The target is an archaeal glutaredoxin.

Target sequence: MKAEIWTWRACPYCKKAKQILKKNKIEFTEHVMDHNQAELTKIQHKYDHYTVPIILLGRKFIGGCDELIELEKSGKLN

Starting minibinder sequence: GITLTLTEDEVMSIFERAMDIESKKDEERLLRLLARLARENGLSPSDAEKILRSIIRNGEEYMSPENEEYNEDGTYSITFKIN

Predicted structure:
């Protein structure tokens, strides 16, 4: 399973999300959006999710950091 | 809302410490930092407490273009939704 995550640099929840993915040995591609607001806006409208991070697990949108934490806690990250 | 202008390190530290609060002492230490930053921005100690409560409740909400603005001098302005 491979993840995809859209982030900002000054985003503690983005950092936490990446730590969770790494801890669970989930490979991921990071899109740093600090200088690409137009693309971030597109992704936000696509998933109707307006905070960072925006996370896909295996091409499925799951939400942000809070949702990733809940998946880990419930044993559903694998 | 109430706006604070913060360095990158301050954004990272404040929100990370809010996520990691394990005791009343952790909370009190973070509140003292926020009170100093609020004072430096012309805000009251009461505003600092409201900001802390808001971050603990749902800090991820502030990681959005609506609530966080990157400034030309390298700082970040975050607008907190407090009542």
């Amino acid at each position: 399973m491979k993840a995809e995550i859209w982030t900002w640099r000054a985003c503690p929840y983005c950092k936490k999300a990446k730590q969770i993915l790494k801890k669970n040995k989930i490979e991921f591609t990071e899109h740093v959006m600090d200088h690409n607001q137009a693309e971030l806006t597109k992704i936000q409208h696509k998933y109707d999710h307006y905070t960072v991070p925006i996370i896909l697990l295996g091409r499925k949108f799951i939400g942000g950091c809070d949702e990733l934490i809940e998946l880990e806690k419930s044993g559903k990250l694998n | 809302g109430i706006t604070l202008t913060l360095t990158e390190d301050e954004v990272m530290s404040i929100f990370e410490r809010a996520m990691d609060i394990e005791s009343k002492k952790d909370e009190e230490r973070l509140l003292r930092l926020l009170a100093r930053l609020a004072r430096e921005n012309g805000l009251s100690p009461s505003d600092a407490e409201k900001i802390l409560r808001s971050i603990i409740r749902n800090g991820e909400e502030y990681m959005s273009p609506e609530n966080e603005e990157y400034n030309e001098d390298g700082t970040y302005s975050i607008t907190f939704k407090i009542n």

Every structure and outcome described here is a computed prediction, and none has been measured in an experiment.

Does Met63Phe in the binder weaken or strengthen binding to the target? It greatly weakens predicted binding relative to the parent, meaning the best design so far. Met63, in a binder loop, rests against the target's Cys11, Pro12, Tyr13 and Val52, and shares a backbone hydrogen bond with Val52. The mutant cannot be placed reliably on the target. A rigid ring may be harder to seat than flexible methionine in this parent, though there are no new contacts to confirm it.

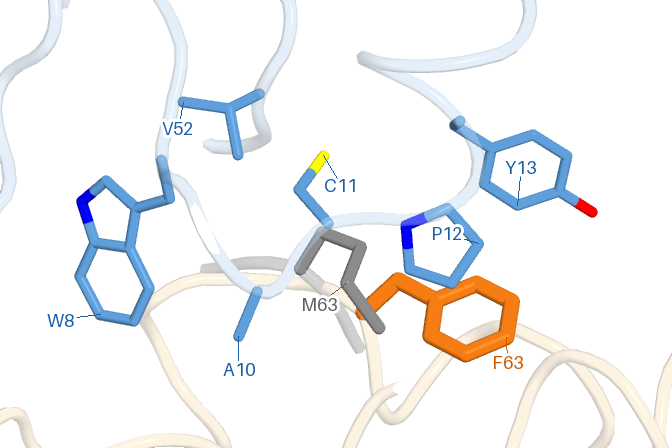
Met63Phe, with the old side chain in gray, the new one in orange, and target residues including Cys11, Pro12, Tyr13 and Val52 in blue. The close-ups each come from a single predicted structure, whose polar contacts are dashed; the text goes by what most predictions agree on, which may be fewer bonds.

What is the binding outcome of Gly59Ile/Met63Gln? A large predicted reduction. In the parent, Gly59 only grazes target Tyr13, while Met63 covers a largely nonpolar patch. The mutant has no dependable bound structure. A polar amide may suit that patch poorly, or branched isoleucine may restrict the loop, but the two effects cannot be separated.

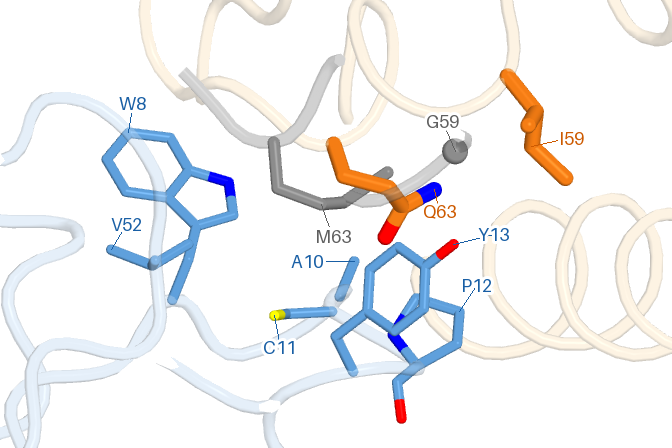
Gly59Ile/Met63Gln beside target Cys11, Pro12, Tyr13 and Val52.

Is Gly59Met/Glu61Gln a mutant you would regret ordering? Probably, since modelled binding gets far worse. Both original residues sit at the margin of the interface, Gly59 by target Tyr13 and Glu61 by target Thr51, yet the mutant's placement becomes uncertain. Such faint contacts do not explain the loss. Glycine might permit a loop shape that other residues resist.

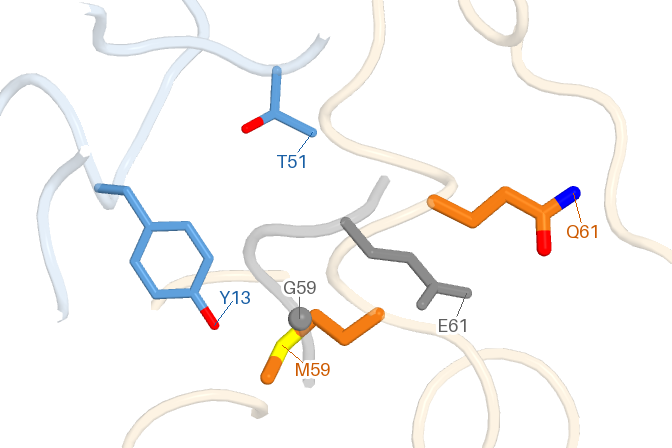
Gly59Met/Glu61Gln with target Tyr13 and Thr51.

How would you rate Glu16Gln/Glu61Tyr as a change to binding? Very harmful, according to the prediction. Glu16, on the binder's first helix, forms a salt bridge with target Lys15, which neutral glutamine cannot keep. Tyrosine also adds bulk where Glu61 brushes target Thr51. No convincing complex emerges, and either substitution could be responsible.

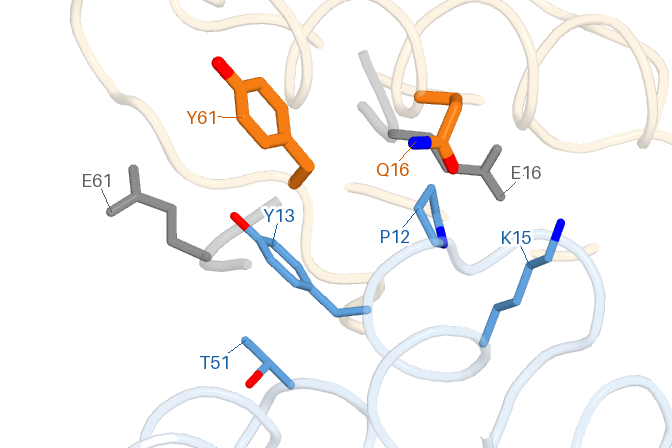
Glu16Gln/Glu61Tyr with target Pro12, Tyr13, Lys15 and Thr51.

True or false: with Glu60Asp/Met63Asn, the binder no longer binds as well as the parent? True, it is predicted to bind far less well. The parent's Glu60 lies against target Tyr13, Gly64 and Cys65 and hydrogen bonds to the backbone of Cys65 and Asp66. Both substitutions shorten a loop side chain, and asparagine also gives up the nonpolar character of Met63. Lost reach is a plausible cause, but the mutant's position is too uncertain to check.

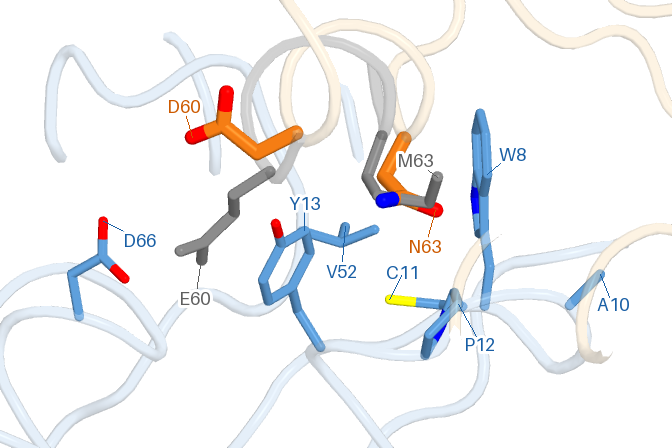
Glu60Asp/Met63Asn near target Cys11, Pro12, Tyr13, Val52 and Asp66.

Does Gly59Met/Pro65Leu weaken or strengthen binding? It weakens it sharply in the prediction. Binder Pro65 normally leans on target Trp8, and Gly59 skims target Tyr13, whereas the mutant finds no clear placement. Glycine is the most flexible residue and proline the most constrained, so replacing both may reshape the loop.

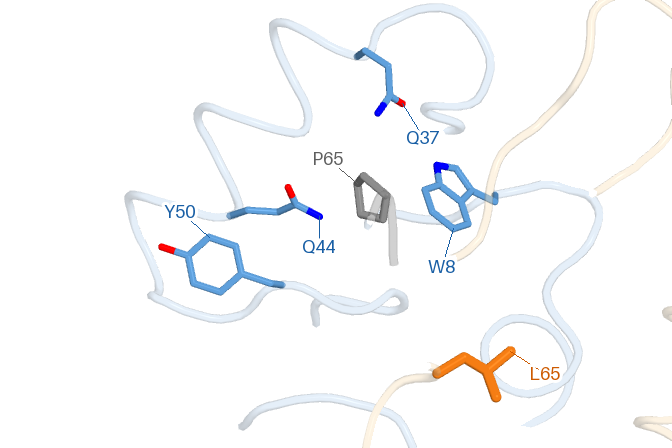
Pro65Leu, overlaid on the parent's pose, with target Trp8, Gln37, Gln44 and Tyr50.

What happens to binding with Glu60Ser alone? It is predicted to fall steeply, and no reliable complex remains. The target's Cys65 and Asp66 begin a helix, where exposed backbone NH groups typically welcome a carboxylate. Serine is short and uncharged, so it probably cannot reproduce the hydrogen bonds that binder Glu60 makes there. Removing a negative charge from beside target Asp66 apparently does not compensate.

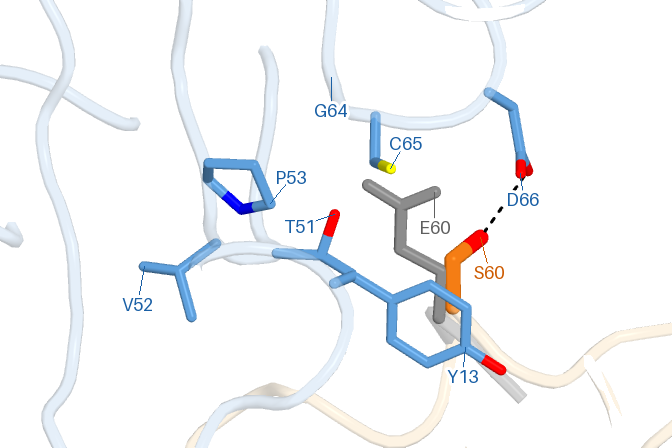
Glu60Ser with target Tyr13, Gly64, Cys65 and Asp66.

Would you regret ordering Phe15Ile? Probably, as computed binding is much poorer. Phe15, on the binder's first helix, presses against target Pro12 and Tyr13, and with isoleucine the binder has no well-defined position. Aromatic rings pair well with both proline and tyrosine, and a smaller, branched side chain likely offers a poorer surface.

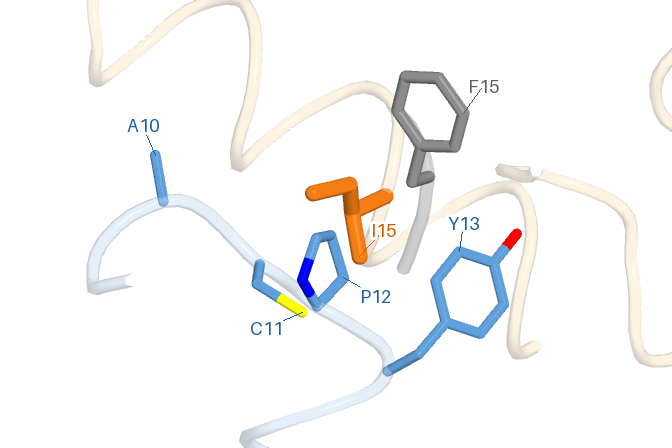
Phe15Ile, superimposed on the parent's pose, with target Ala10, Cys11, Pro12 and Tyr13.

How does Met63Ala rate as a modification? Most likely very harmful to binding, by the prediction. Alanine could in principle keep the backbone hydrogen bond to target Val52, but a methyl group can hardly cover target Cys11, Pro12 and Tyr13 as methionine does. The mutant yields no trustworthy complex, which suggests that side-chain packing matters here.

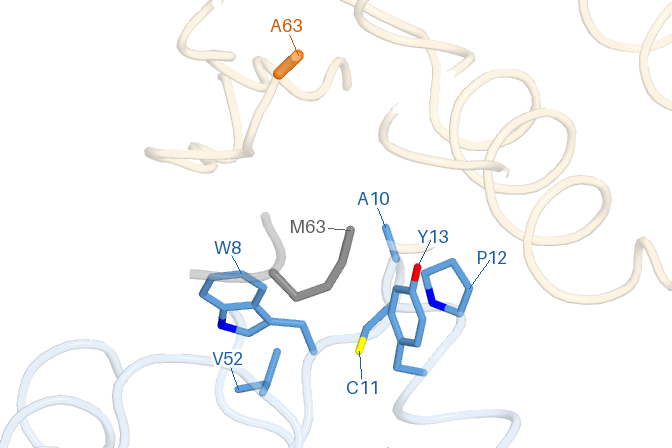
Met63Ala, laid onto the parent's pose, with target Cys11, Pro12, Tyr13 and Val52.

True or false: Asn58Gln leaves the binder weaker than its parent? True, and by a wide predicted margin. This loop residue hardly meets target Asp66, and glutamine adds only one methylene group, yet the binder can no longer be positioned with confidence. The contacts do not account for this.

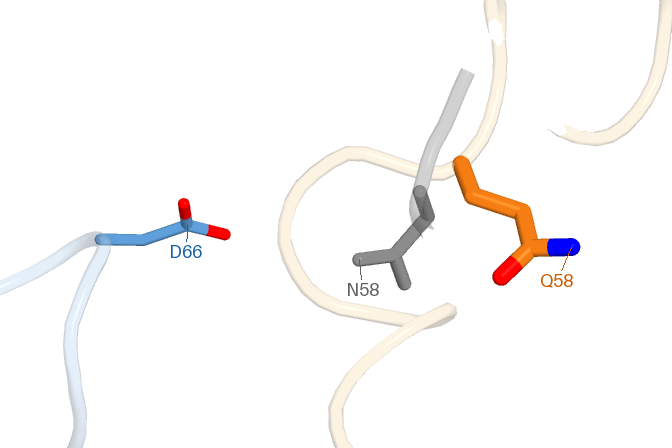
Asn58Gln, overlaid on the parent's pose, beside target Asp66.

Does Glu60Asp/Tyr76Trp loosen or tighten binding? It is expected to loosen it greatly. In the parent, Glu60 reaches the backbone of target Cys65 and Asp66, while Tyr76, on the third strand, touches target Ala10. The mutant's bound arrangement is unresolved. Aspartate keeps the charge but may fall short, and tryptophan may crowd its neighbors; neither is tested alone.

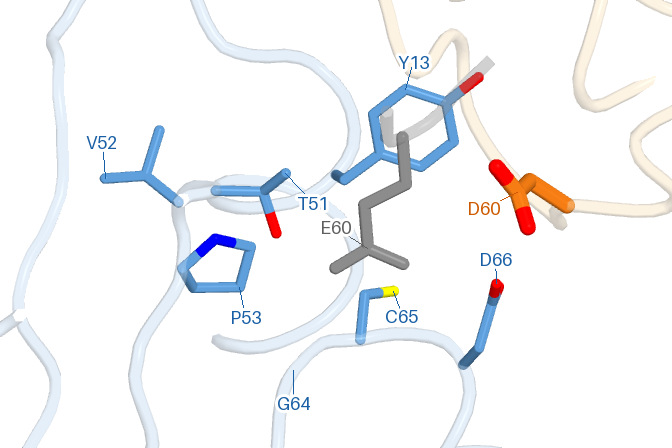
Glu60Asp, superimposed on the parent's pose, with target Tyr13, Gly64, Cys65 and Asp66.

What is the binding outcome of Pro65Ser/Glu68Tyr? A large predicted improvement, and this mutant becomes the parent. Binder Pro65 and Glu68 both start out against target Trp8. Ser65 instead hydrogen bonds to target Gln37, while Tyr68, on the second strand, keeps the Trp8 contact and adds a hydrogen bond to the backbone of target Ala10. Tyrosine plausibly suits this spot because it offers a ring to the tryptophan and a hydroxyl to the backbone. Since the substitutions arrive together, the credit belongs to the pair.

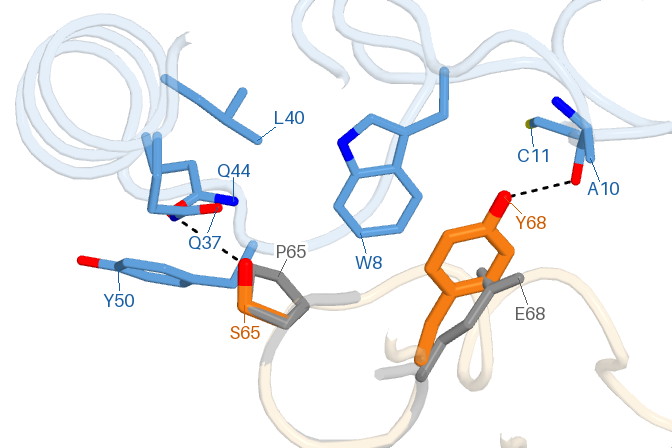
Pro65Ser/Glu68Tyr with target residues including Trp8, Ala10 and Gln37.

Is Lys24Glu, added to this new parent, an order you would regret? Probably, because predicted binding drops a long way. Neither lysine nor glutamate at this position on the binder's second helix makes lasting contact with the target. A salt bridge appears elsewhere, between binder Glu8 and target Arg9, so the contacts leave the loss unexplained.

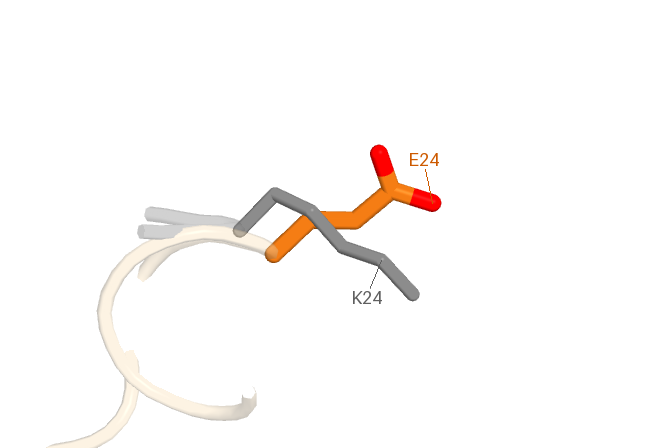
Lys24Glu, with no target residue near enough to be drawn.

How would you rate Glu60His? Strongly harmful to modelled binding. His60 still touches target Tyr13 and forms a hydrogen bond to it involving the backbone, but glutamate's bonds to target Cys65 and Asp66 are gone. Binder Met63 also loses its packing against target Val52. New contacts from binder Val11 to target Ala10 and from binder Glu16 to target Pro12 seem insufficient, which supports the idea that the target's helix end favors a carboxylate.

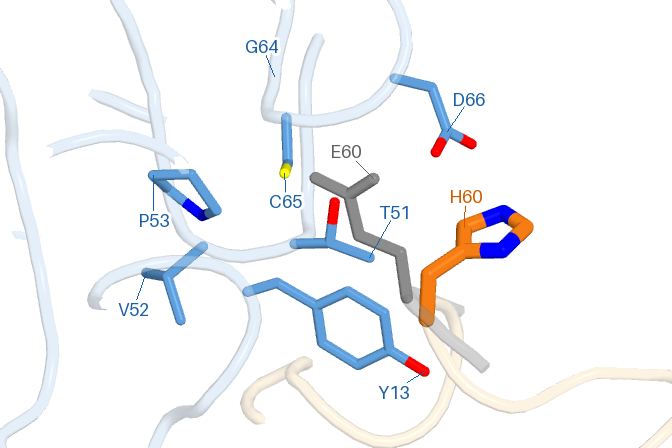
Glu60His with target Tyr13, Val52, Cys65 and Asp66.

True or false: with Phe15Val/Glu61Ser, binding falls short of the parent's? True, far short in the prediction. Val15 still meets target Pro12 and Tyr13, and Ser61, like the glutamate, only skirts target Thr51. Binder Glu8 even gains a salt bridge to target Arg9, and binder Val11 a contact with target Ala10. Valine may cover the same partners less fully than a ring, in keeping with Phe15Ile, but Glu61Ser could also contribute.

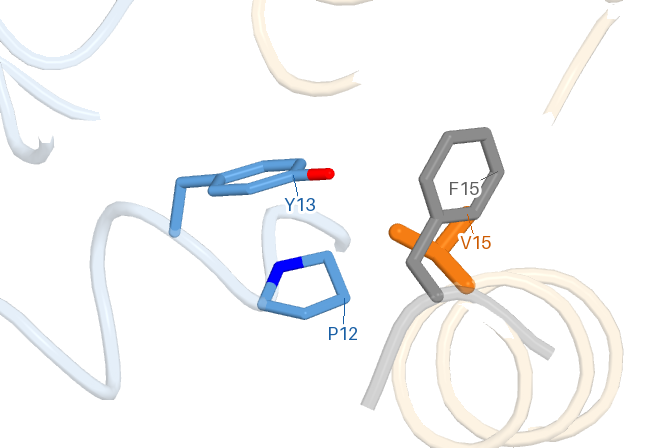
Phe15Val beside target Pro12 and Tyr13.

Does Ile14Val/Asp47Glu weaken or strengthen binding? Neither: predicted binding is about steady, and the parent is kept. These positions, on the binder's first and third helices, have no persistent contact with the target before or after. Both substitutions also preserve the side chain's character, which may be why they are tolerated.

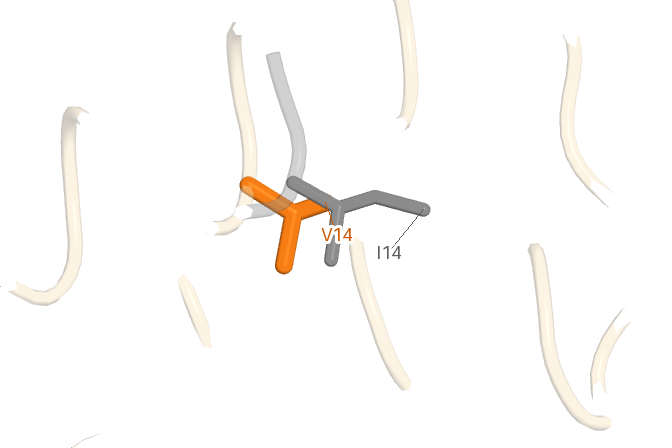
Ile14Val, with no target residue close enough to show.

What does Gly59Tyr do to binding? It brings a large predicted reduction. The glycine's glancing contact with target Tyr13 gives way to a complex that cannot be modelled reliably. Here position 59 changes alone, and the result agrees with the double mutants carrying isoleucine or methionine there. The loop may need glycine's backbone freedom, or may lack room for a large side chain.

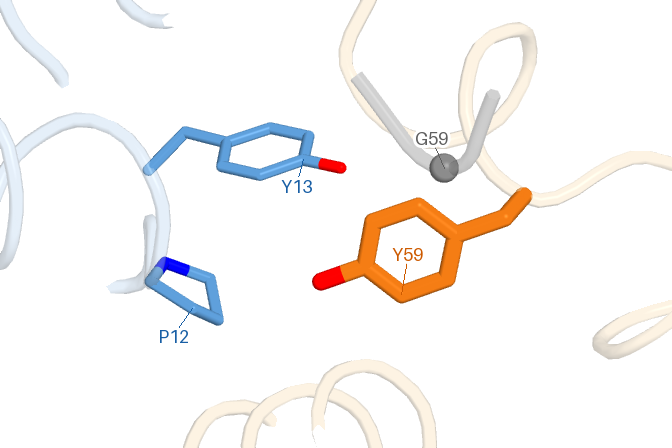
Gly59Tyr next to target Pro12 and Tyr13.

Would you regret ordering Met63Phe on the parent that carries Pro65Ser/Glu68Tyr? No, it improves predicted binding, and this mutant becomes the parent. Phe63 keeps the contacts with target Cys11, Pro12 and Tyr13 and the backbone hydrogen bond to Val52, while trading packing against Val52 for packing against Trp8. The same substitution fares very badly in the starting design, so its value depends on its neighbors. Perhaps binder Ser65 and Tyr68 arrange the region around target Trp8 in a way that accommodates the ring.

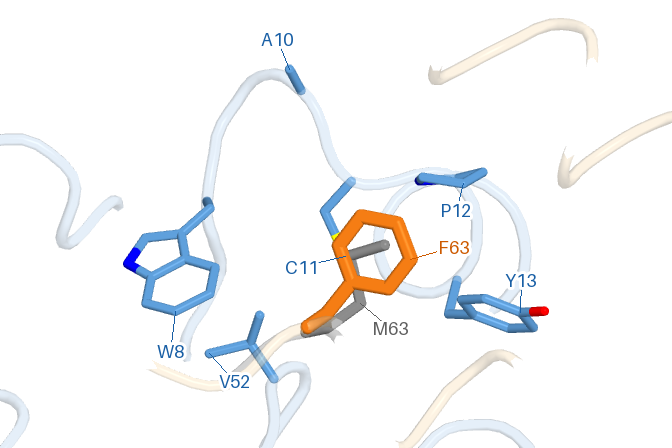
Met63Phe with target Trp8, Cys11, Pro12, Tyr13 and Val52.

How does Glu60Trp/Tyr76Asn rate? Very harmful to predicted binding, so the parent stays. Tryptophan has no carboxylate to offer the backbone of target Cys65 and Asp66, and asparagine may be too small to reach target Ala10 as Tyr76 does. No credible bound structure is available to check either idea, although the loss matches every other replacement of binder Glu60.

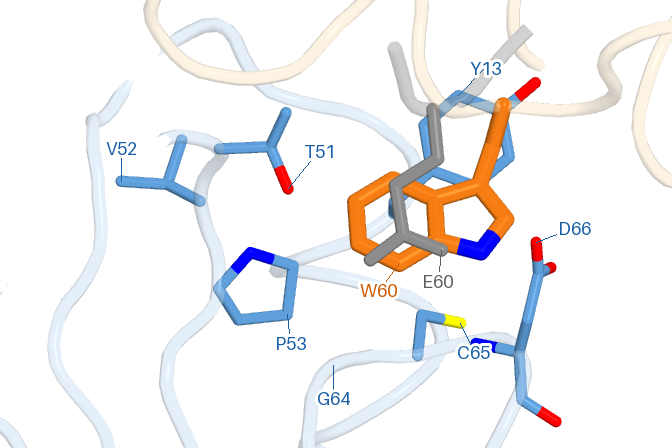
Glu60Trp, laid onto the parent's pose, with target Tyr13, Gly64, Cys65 and Asp66.

The best design overall carries Met63Phe/Pro65Ser/Glu68Tyr. It is predicted to bind far better than the starting design, and its interface is modelled with confidence.

Final sequence: GITLTLTEDEVMSIFERAMDIESKKDEERLLRLLARLARENGLSPSDAEKILRSIIRNGEEYFSSENYEYNEDGTYSITFKIN

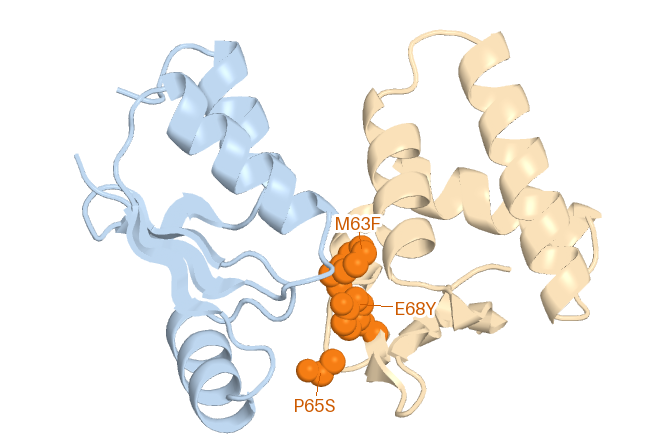
The whole final complex, with the target in pale blue, the binder in pale orange, and side chains that differ from the start as orange spheres.

The predictions favor a binder that covers the target's stretch from Ala10 to Tyr13 with sizable nonpolar side chains. Met12, Phe15 and Met19 supply them from the first helix, Phe63 from the loop and Tyr76 from the third strand, with the backbone of position 63 hydrogen bonded to target Val52. Around target Trp8, the preferred combination is binder Ser65 with Tyr68, and phenylalanine outperforms methionine at 63 only in the design that has this pair.

The favored polar contacts come largely from glutamates. Binder Glu60 reaches the backbone of target Cys65 and Asp66, and is preferred despite the nearby negative charges of target Asp66 and Glu67. Binder Glu8 and Glu16 form salt bridges with target Arg9 and Lys15, respectively, though no mutant isolates their value.

The predictions argue against replacing the binder's Glu60, putting small or polar residues at 63, exchanging the ring at 15 for a branched side chain, or adding bulk at Gly59. They also disfavor Asn58Gln and Lys24Glu, so a position with little or no target contact is not necessarily free to change.